# Fitting a nanobody to a head decoration protein

How does a binder cover a surface that is both oily and charged? The site on this head decoration protein mixes hydrophobic side chains with lysines, arginine and glutamate. Burying the former can pay, but polar groups that lose their water need new partners.

The target: MSMQEKFETTMDNLFAASQIMPVVNDSMTIKKSQGVLKRGALLDKDGNLCTVDSGKTTISEVYAVLAEDVDTASADKSAPVYLTGEFNEDALSFKTENSAAIADFKPSARKVGIFFKKSI

The starting nanobody: QVQLQESGGGLVQPGGSLRLSCAASGDTSNINLVGWYRQAPGHQRELVAVKFLERPPFYTESVKGRFTISRDNARKMVYLQMNSLKPEDTAVYYCNAAQGDPDDDDDEIYYYWGQGTQVTVSS

This is the structural model for those sequences.
């Protein structure tokens, strides 16, 4: 029996230090014309980066967390996502327009099994 | 604190059906997900099904189309309907729940497990 080595060079803090609940993986279509979206981007069900409108009367409902960087400049892209999990909130991203803050997205995220955790 | 108690396990022939029940008691407010896991002798505990508040249930591939998770909030019950049972489904089945703390700056999640109920599929 030969020993196999697998090297993973991704070094980030997206997942909270302790991961207790299941992480459900999927893939989804990420809408074009959003530039390069980073691993940890909060996405709504339509594949758009989560945002708020002026006055925060409309707040994107979180659907998934982007699992790898994706360049959407010229086309919709299929990309891996996490549907559930416990994530370090400092590693999550969203559109910052209209004074958006991570707390705006917590209520919808927890309803779908996505939990934001502070780094300790 | 939440307490979970499973019932409904037993011996069944291949192709048969069982319905597992999980009764929740104590402070059941803010339960964000419920689920079923199973563990066969010599194997790690594996997810079978999970139900979120506002997401379709997720099932491990080997049970899709055969098992259905459901939740009755009024009765504080979680169910797993298991149809077309196979010998491979033999395991101890555990009910699970995750509860949030709405007053915490962190999104703290507390996990609870039942004691398990045995399902044996054998001719």

Numbering runs sequentially along each chain, without an antibody scheme. All structures and outcomes here are computed, and none has been checked by experiment. Each mutant is built on the current lead, the best design so far, and compared with it.

## CDR2 and CDR1 at the hydrophobic patch

Problem: In the binder's CDR2, F52 rests against target T84, V112 and G113, while E54 makes a salt bridge and a backbone hydrogen bond with target K111. Is F52A+E54G a better binder than the starting design?

Solution: No, it is predicted to be poorer, and the start remains the lead. No reliable pose emerges, so the new contacts are unknown. Losing the ring or making the loop more flexible could each be responsible.

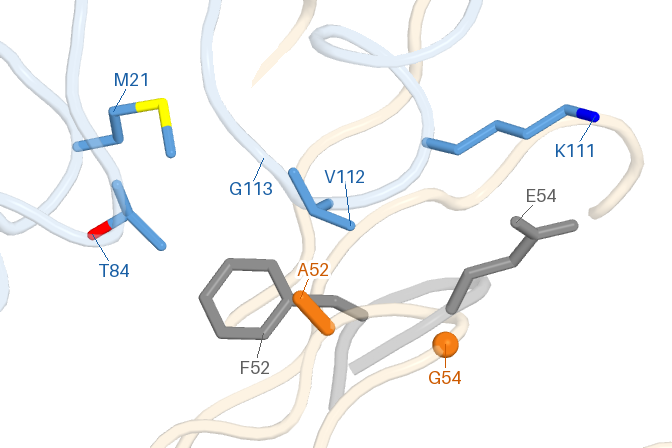
F52A+E54G near target T84, K111, V112 and G113, with old side chains gray, new ones orange and target residues blue. Dashes in these pictures mark polar contacts in a single prediction; the description keeps to bonds found in a majority of the models.

Problem: In CDR1, binder N32 touches target F115, and binder L33 touches target M21. Does N32Q+L33M hold the target more tightly?

Solution: Seemingly yes, by a large predicted margin, and it becomes the current lead. Q32 stays on F115, while M33 reaches target P22 as well as M21. Flexible methionine may fit this nonpolar patch better, though the two changes cannot be credited separately.

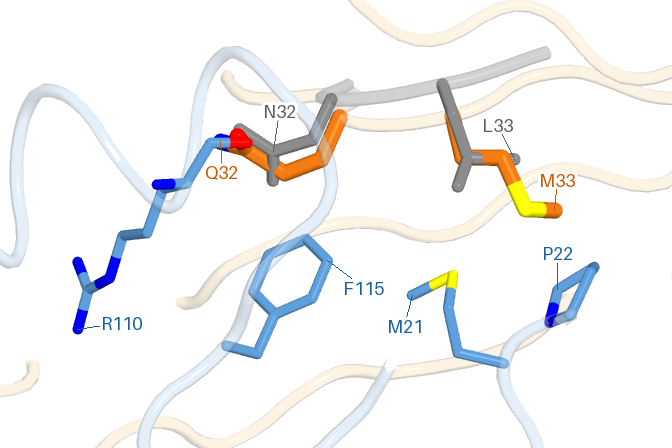
N32Q+L33M with target M21, P22, R110 and F115.

## CDR2 beside target K111

Problem: Binder L53 lies against target K111, and their backbones share a hydrogen bond. Does L53E improve binding, or is it a liability?

Solution: Neither; it is predicted to be neutral, so the lead stands. E53 keeps both interactions but forms no salt bridge with the lysine. The backbone bond, which either residue can supply, probably matters more than charge.

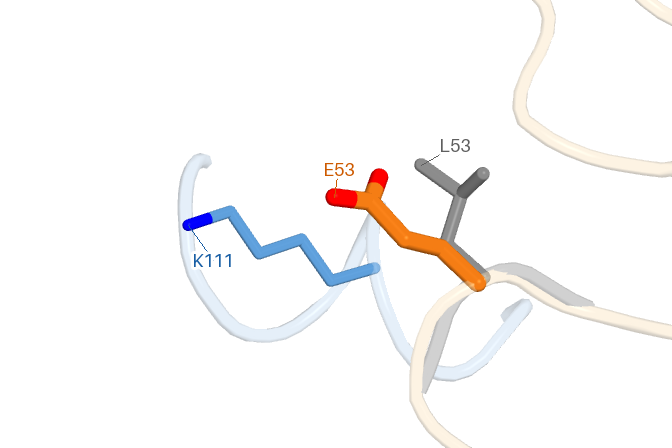
L53E beside target K111.

Problem: In the current lead, binder E54 also touches target K111 and bonds to it backbone to backbone, now without a salt bridge. Where does L53E+E54A land relative to the lead?

Solution: On par in the prediction, and it is not kept. Both positions retain their K111 contacts, and binder D107 adds a hydrogen bond with target K117. Since L53E alone is neutral, the acid at 54 appears dispensable.

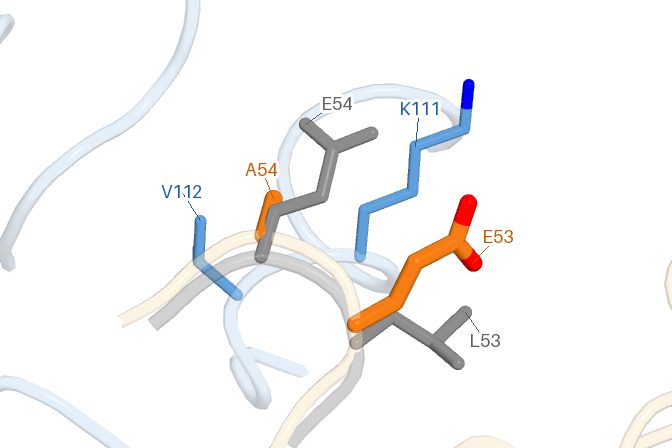
L53E+E54A with target K111 and V112.

Problem: Tryptophan offers a much larger surface than the leucine that packs and bonds with target K111. Which bin does L53W belong in: stronger binder, weaker binder or no change?

Solution: Weaker binder, by a wide computed margin, so it is dropped. W53 only grazes K111, and the backbone bond is gone. Farther off, contacts shift, and binder Y111 loses its hydrogen bond to target E86. The bulky ring may push the loop out of position.

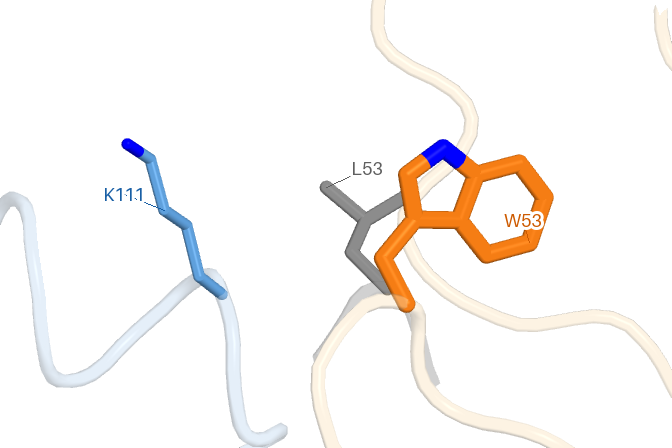
L53W next to target K111.

## The surfaces around target V24 and F115

Problem: Binder F58 in CDR2 covers target V24 and L83, and binder I109 in CDR3 leans on target F115. Tighter or looser binding after F58W+I109R?

Solution: Looser, as modelled, and the lead is unchanged. W58 keeps V24 but loses L83. R109 still touches F115, but brings a positive charge close to target K117. Poorer packing and repulsion are both plausible causes.

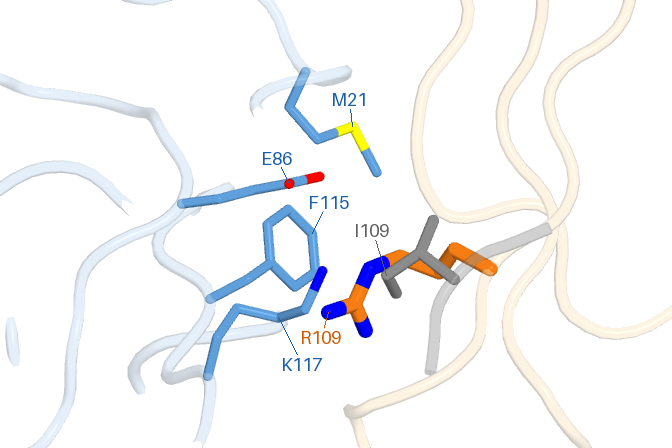
I109R with target M21, E86, F115 and K117.

Problem: Binder Q32 touches target F115, while binder F52 now sits among target M21, T84, V112 and G113. Is Q32M+F52W a better binder than the current lead?

Solution: No, it is expected to be poorer and is set aside. M32 adds target R110 and K111, and W52 trades M21 for P22 and V24. Meanwhile, binder M33 loses P22 and binder F58 loses L83. Tryptophan may crowd its neighbours, though the methionine could also be at fault.

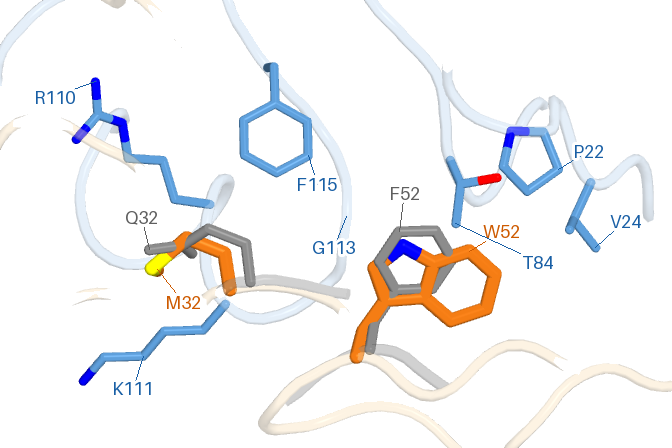
Q32M+F52W with target P22, V24, T84, R110, K111, G113 and F115.

## CDR2 facing the target backbone

Problem: Binder R55 hydrogen-bonds to the backbone of target Y63, L83 and V112, and also packs against the last two. Does R55M grip the target more firmly?

Solution: Seemingly not; its predicted grip loosens sharply, and arginine stays. M55 touches Y63 and V112 but makes none of those hydrogen bonds. Its side chain has no donor, which probably leaves target carbonyls without a partner.

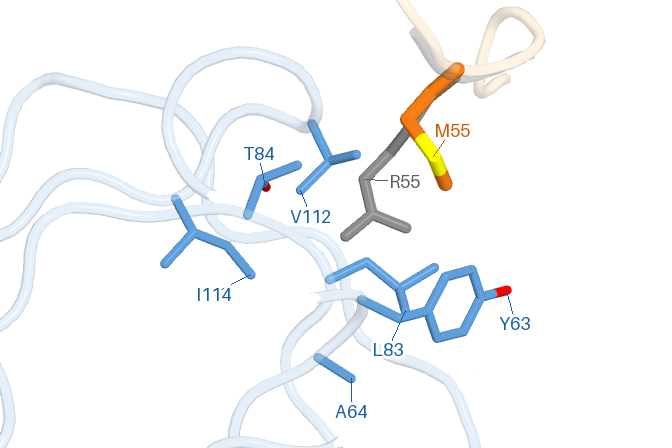
R55M among target Y63, A64, L83, T84, V112 and I114.

Problem: Lysine carries the same charge as the arginine that bonds to target Y63, L83 and V112. Is R55K an improvement or a liability?

Solution: It is predicted to be a severe liability and is discarded. There is no trustworthy pose to inspect. Taken with R55M, this suggests that neither length nor charge is enough: the site seems to need arginine's broad, flat array of hydrogen bond donors.

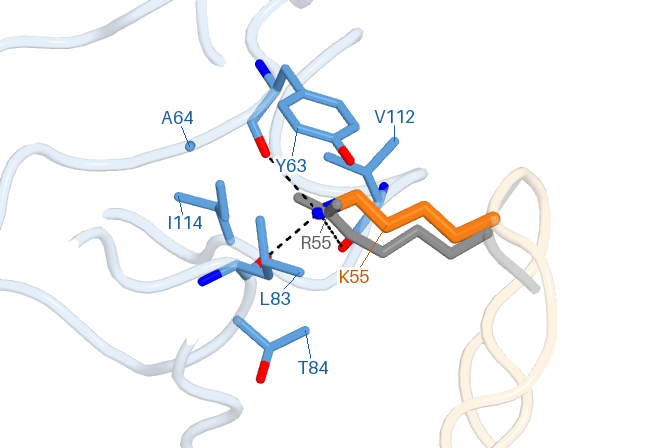
R55K with target Y63, A64, L83, T84, V112 and I114.

## Across the CDR loops, from target I20 to K118

Problem: Binder Q32 holds a polar side chain against the ring of target F115. Where does Q32V land relative to the current lead?

Solution: Above it in predicted binding, making it the new lead. V32 touches the same F115, so the contacts alone do not explain the gain. A compact nonpolar side chain may be cheaper to bury there than a flexible amide.

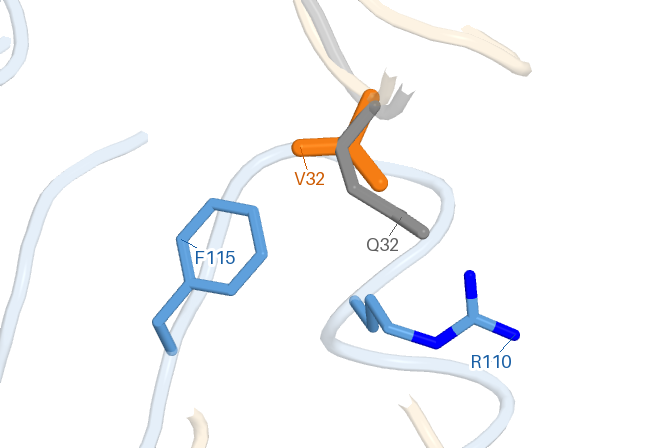
Q32V with target R110 and F115.

Problem: In CDR3, binder D106 touches target K118. Binder Y111 lies over target I20 and M21, hydrogen-bonding to the M21 backbone and to E86. Is D106T+Y111T a stronger binder, a weaker one or no change?

Solution: No change is predicted, and the lead carries on. T106 merely brushes target K106 and K118, and T111 retains only I20. Binder V50 and A98 pick up target P22 and M21 respectively, which may offset the losses.

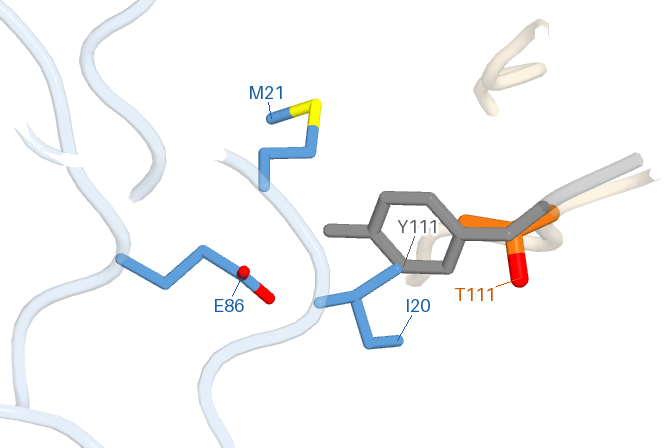
Y111T with target I20, M21 and E86.

Problem: Back in CDR2, binder L53 still has its packing and backbone bond with target K111. Is binding tighter or looser after L53Y?

Solution: Looser, the calculation says, so leucine remains. Y53 hardly reaches K111 and loses the backbone bond, while binder L47 and F58 meet the target's N-terminus. As with tryptophan, a ring seems to disturb a pairing that leucine and glutamate both allow.

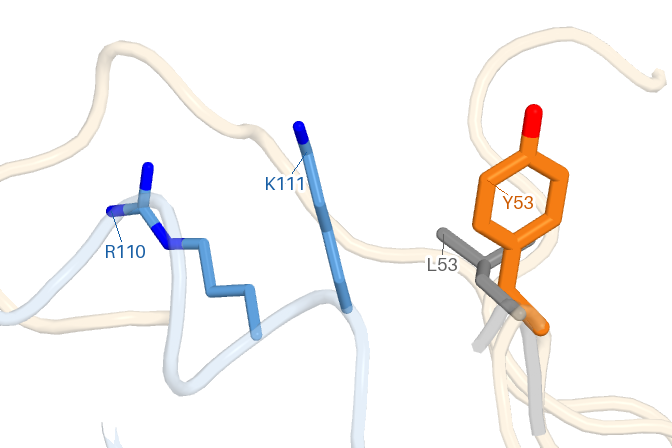
L53Y with target R110 and K111.

Problem: Binder D106, part of an acidic run in CDR3, touches target K118 without a salt bridge. Is D106F a better binder than the current lead?

Solution: Yes, it is predicted to be better, and it takes over as lead. F106 lies against target R110, binder D105 gains a salt bridge to that arginine, and binder D107 bonds to the target K118 backbone. An aromatic face suits arginine's flat charged group, and the repositioned aspartates may help too.

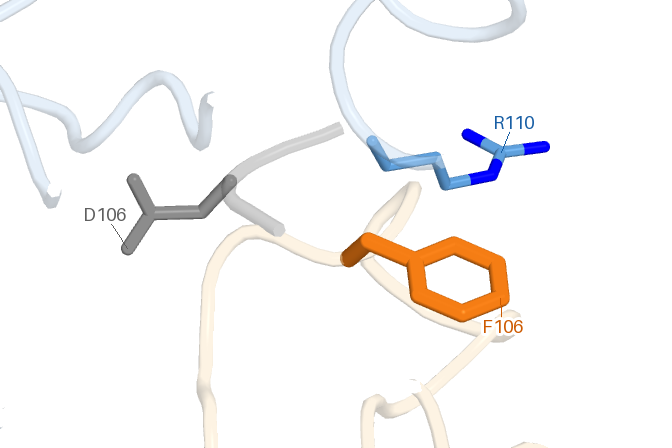
D106F beside target R110, with the old binder laid onto the new pose.

Problem: Binder F58 spans target V24 and L83, and binder I109 rests on target F115. Does F58M+I109V hold on more tightly?

Solution: Seemingly not; the modelled grip loosens, and neither change is kept. V109 retains F115, but M58 loses L83. New salt bridges to target K106 and K111 appear, while hydrogen bonds from binder D105 and D107 disappear. F58W+I109R also loses L83, which hints that phenylalanine fits best, although neither mutant isolates position 58.

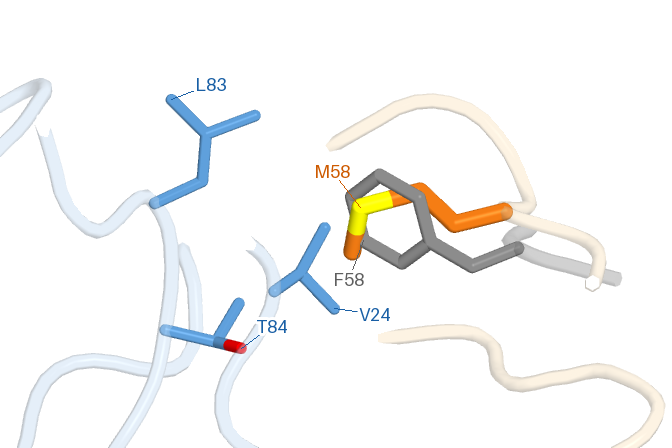
F58M with target V24, L83 and T84.

Problem: Binder D107 touches target K118 and hydrogen-bonds to its backbone. Does D107T help binding or harm it?

Solution: Neither; the predicted effect is neutral, and the lead holds. T107 hydrogen-bonds with target K106 and K117 instead, suggesting that this position can swap polar partners at little cost.

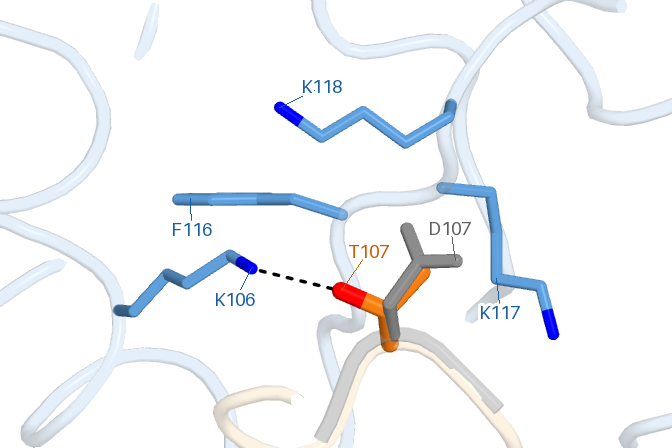
D107T with target K106, F116, K117 and K118.

## What this target wants

The best design overall carries N32V (by way of glutamine), L33M and D106F. It is predicted to bind far better than the start, with a confidently modelled interface.

Its sequence: QVQLQESGGGLVQPGGSLRLSCAASGDTSNIVMVGWYRQAPGHQRELVAVKFLERPPFYTESVKGRFTISRDNARKMVYLQMNSLKPEDTAVYYCNAAQGDPDDDFDEIYYYWGQGTQVTVSS

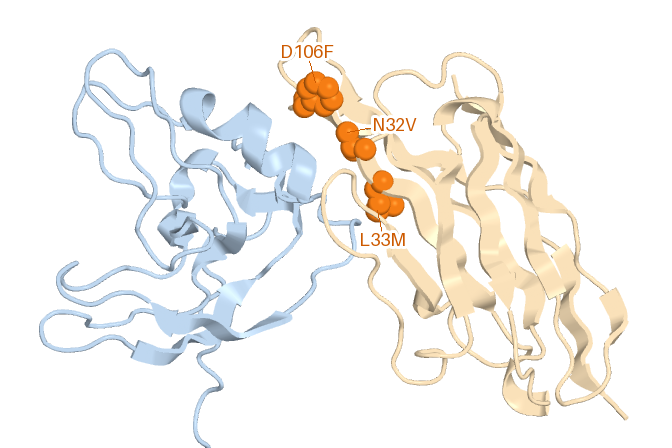
The final complex, with the target pale blue, the binder pale orange and side chains that differ from the start as orange spheres.

The predictions favor arginine at binder position 55, bonding to the backbone of target Y63, L83 and V112. Next to it, positions 53 and 54 should preserve their backbone pairing with target K111, which needs no particular charge.

They also favor well-fitted nonpolar side chains: valine at 32 on target F115 and phenylalanine at 106 against target R110. With less certainty, since these were changed only in pairs, they support methionine at 33 over target M21 and P22, phenylalanine at 52 and 58, and isoleucine at 109. Binder positions 107 and 111 appear more forgiving.

The changes to avoid, on these predictions, are replacing R55, even with lysine, placing a large aromatic at 53, and probably bringing positive charge close to target K117.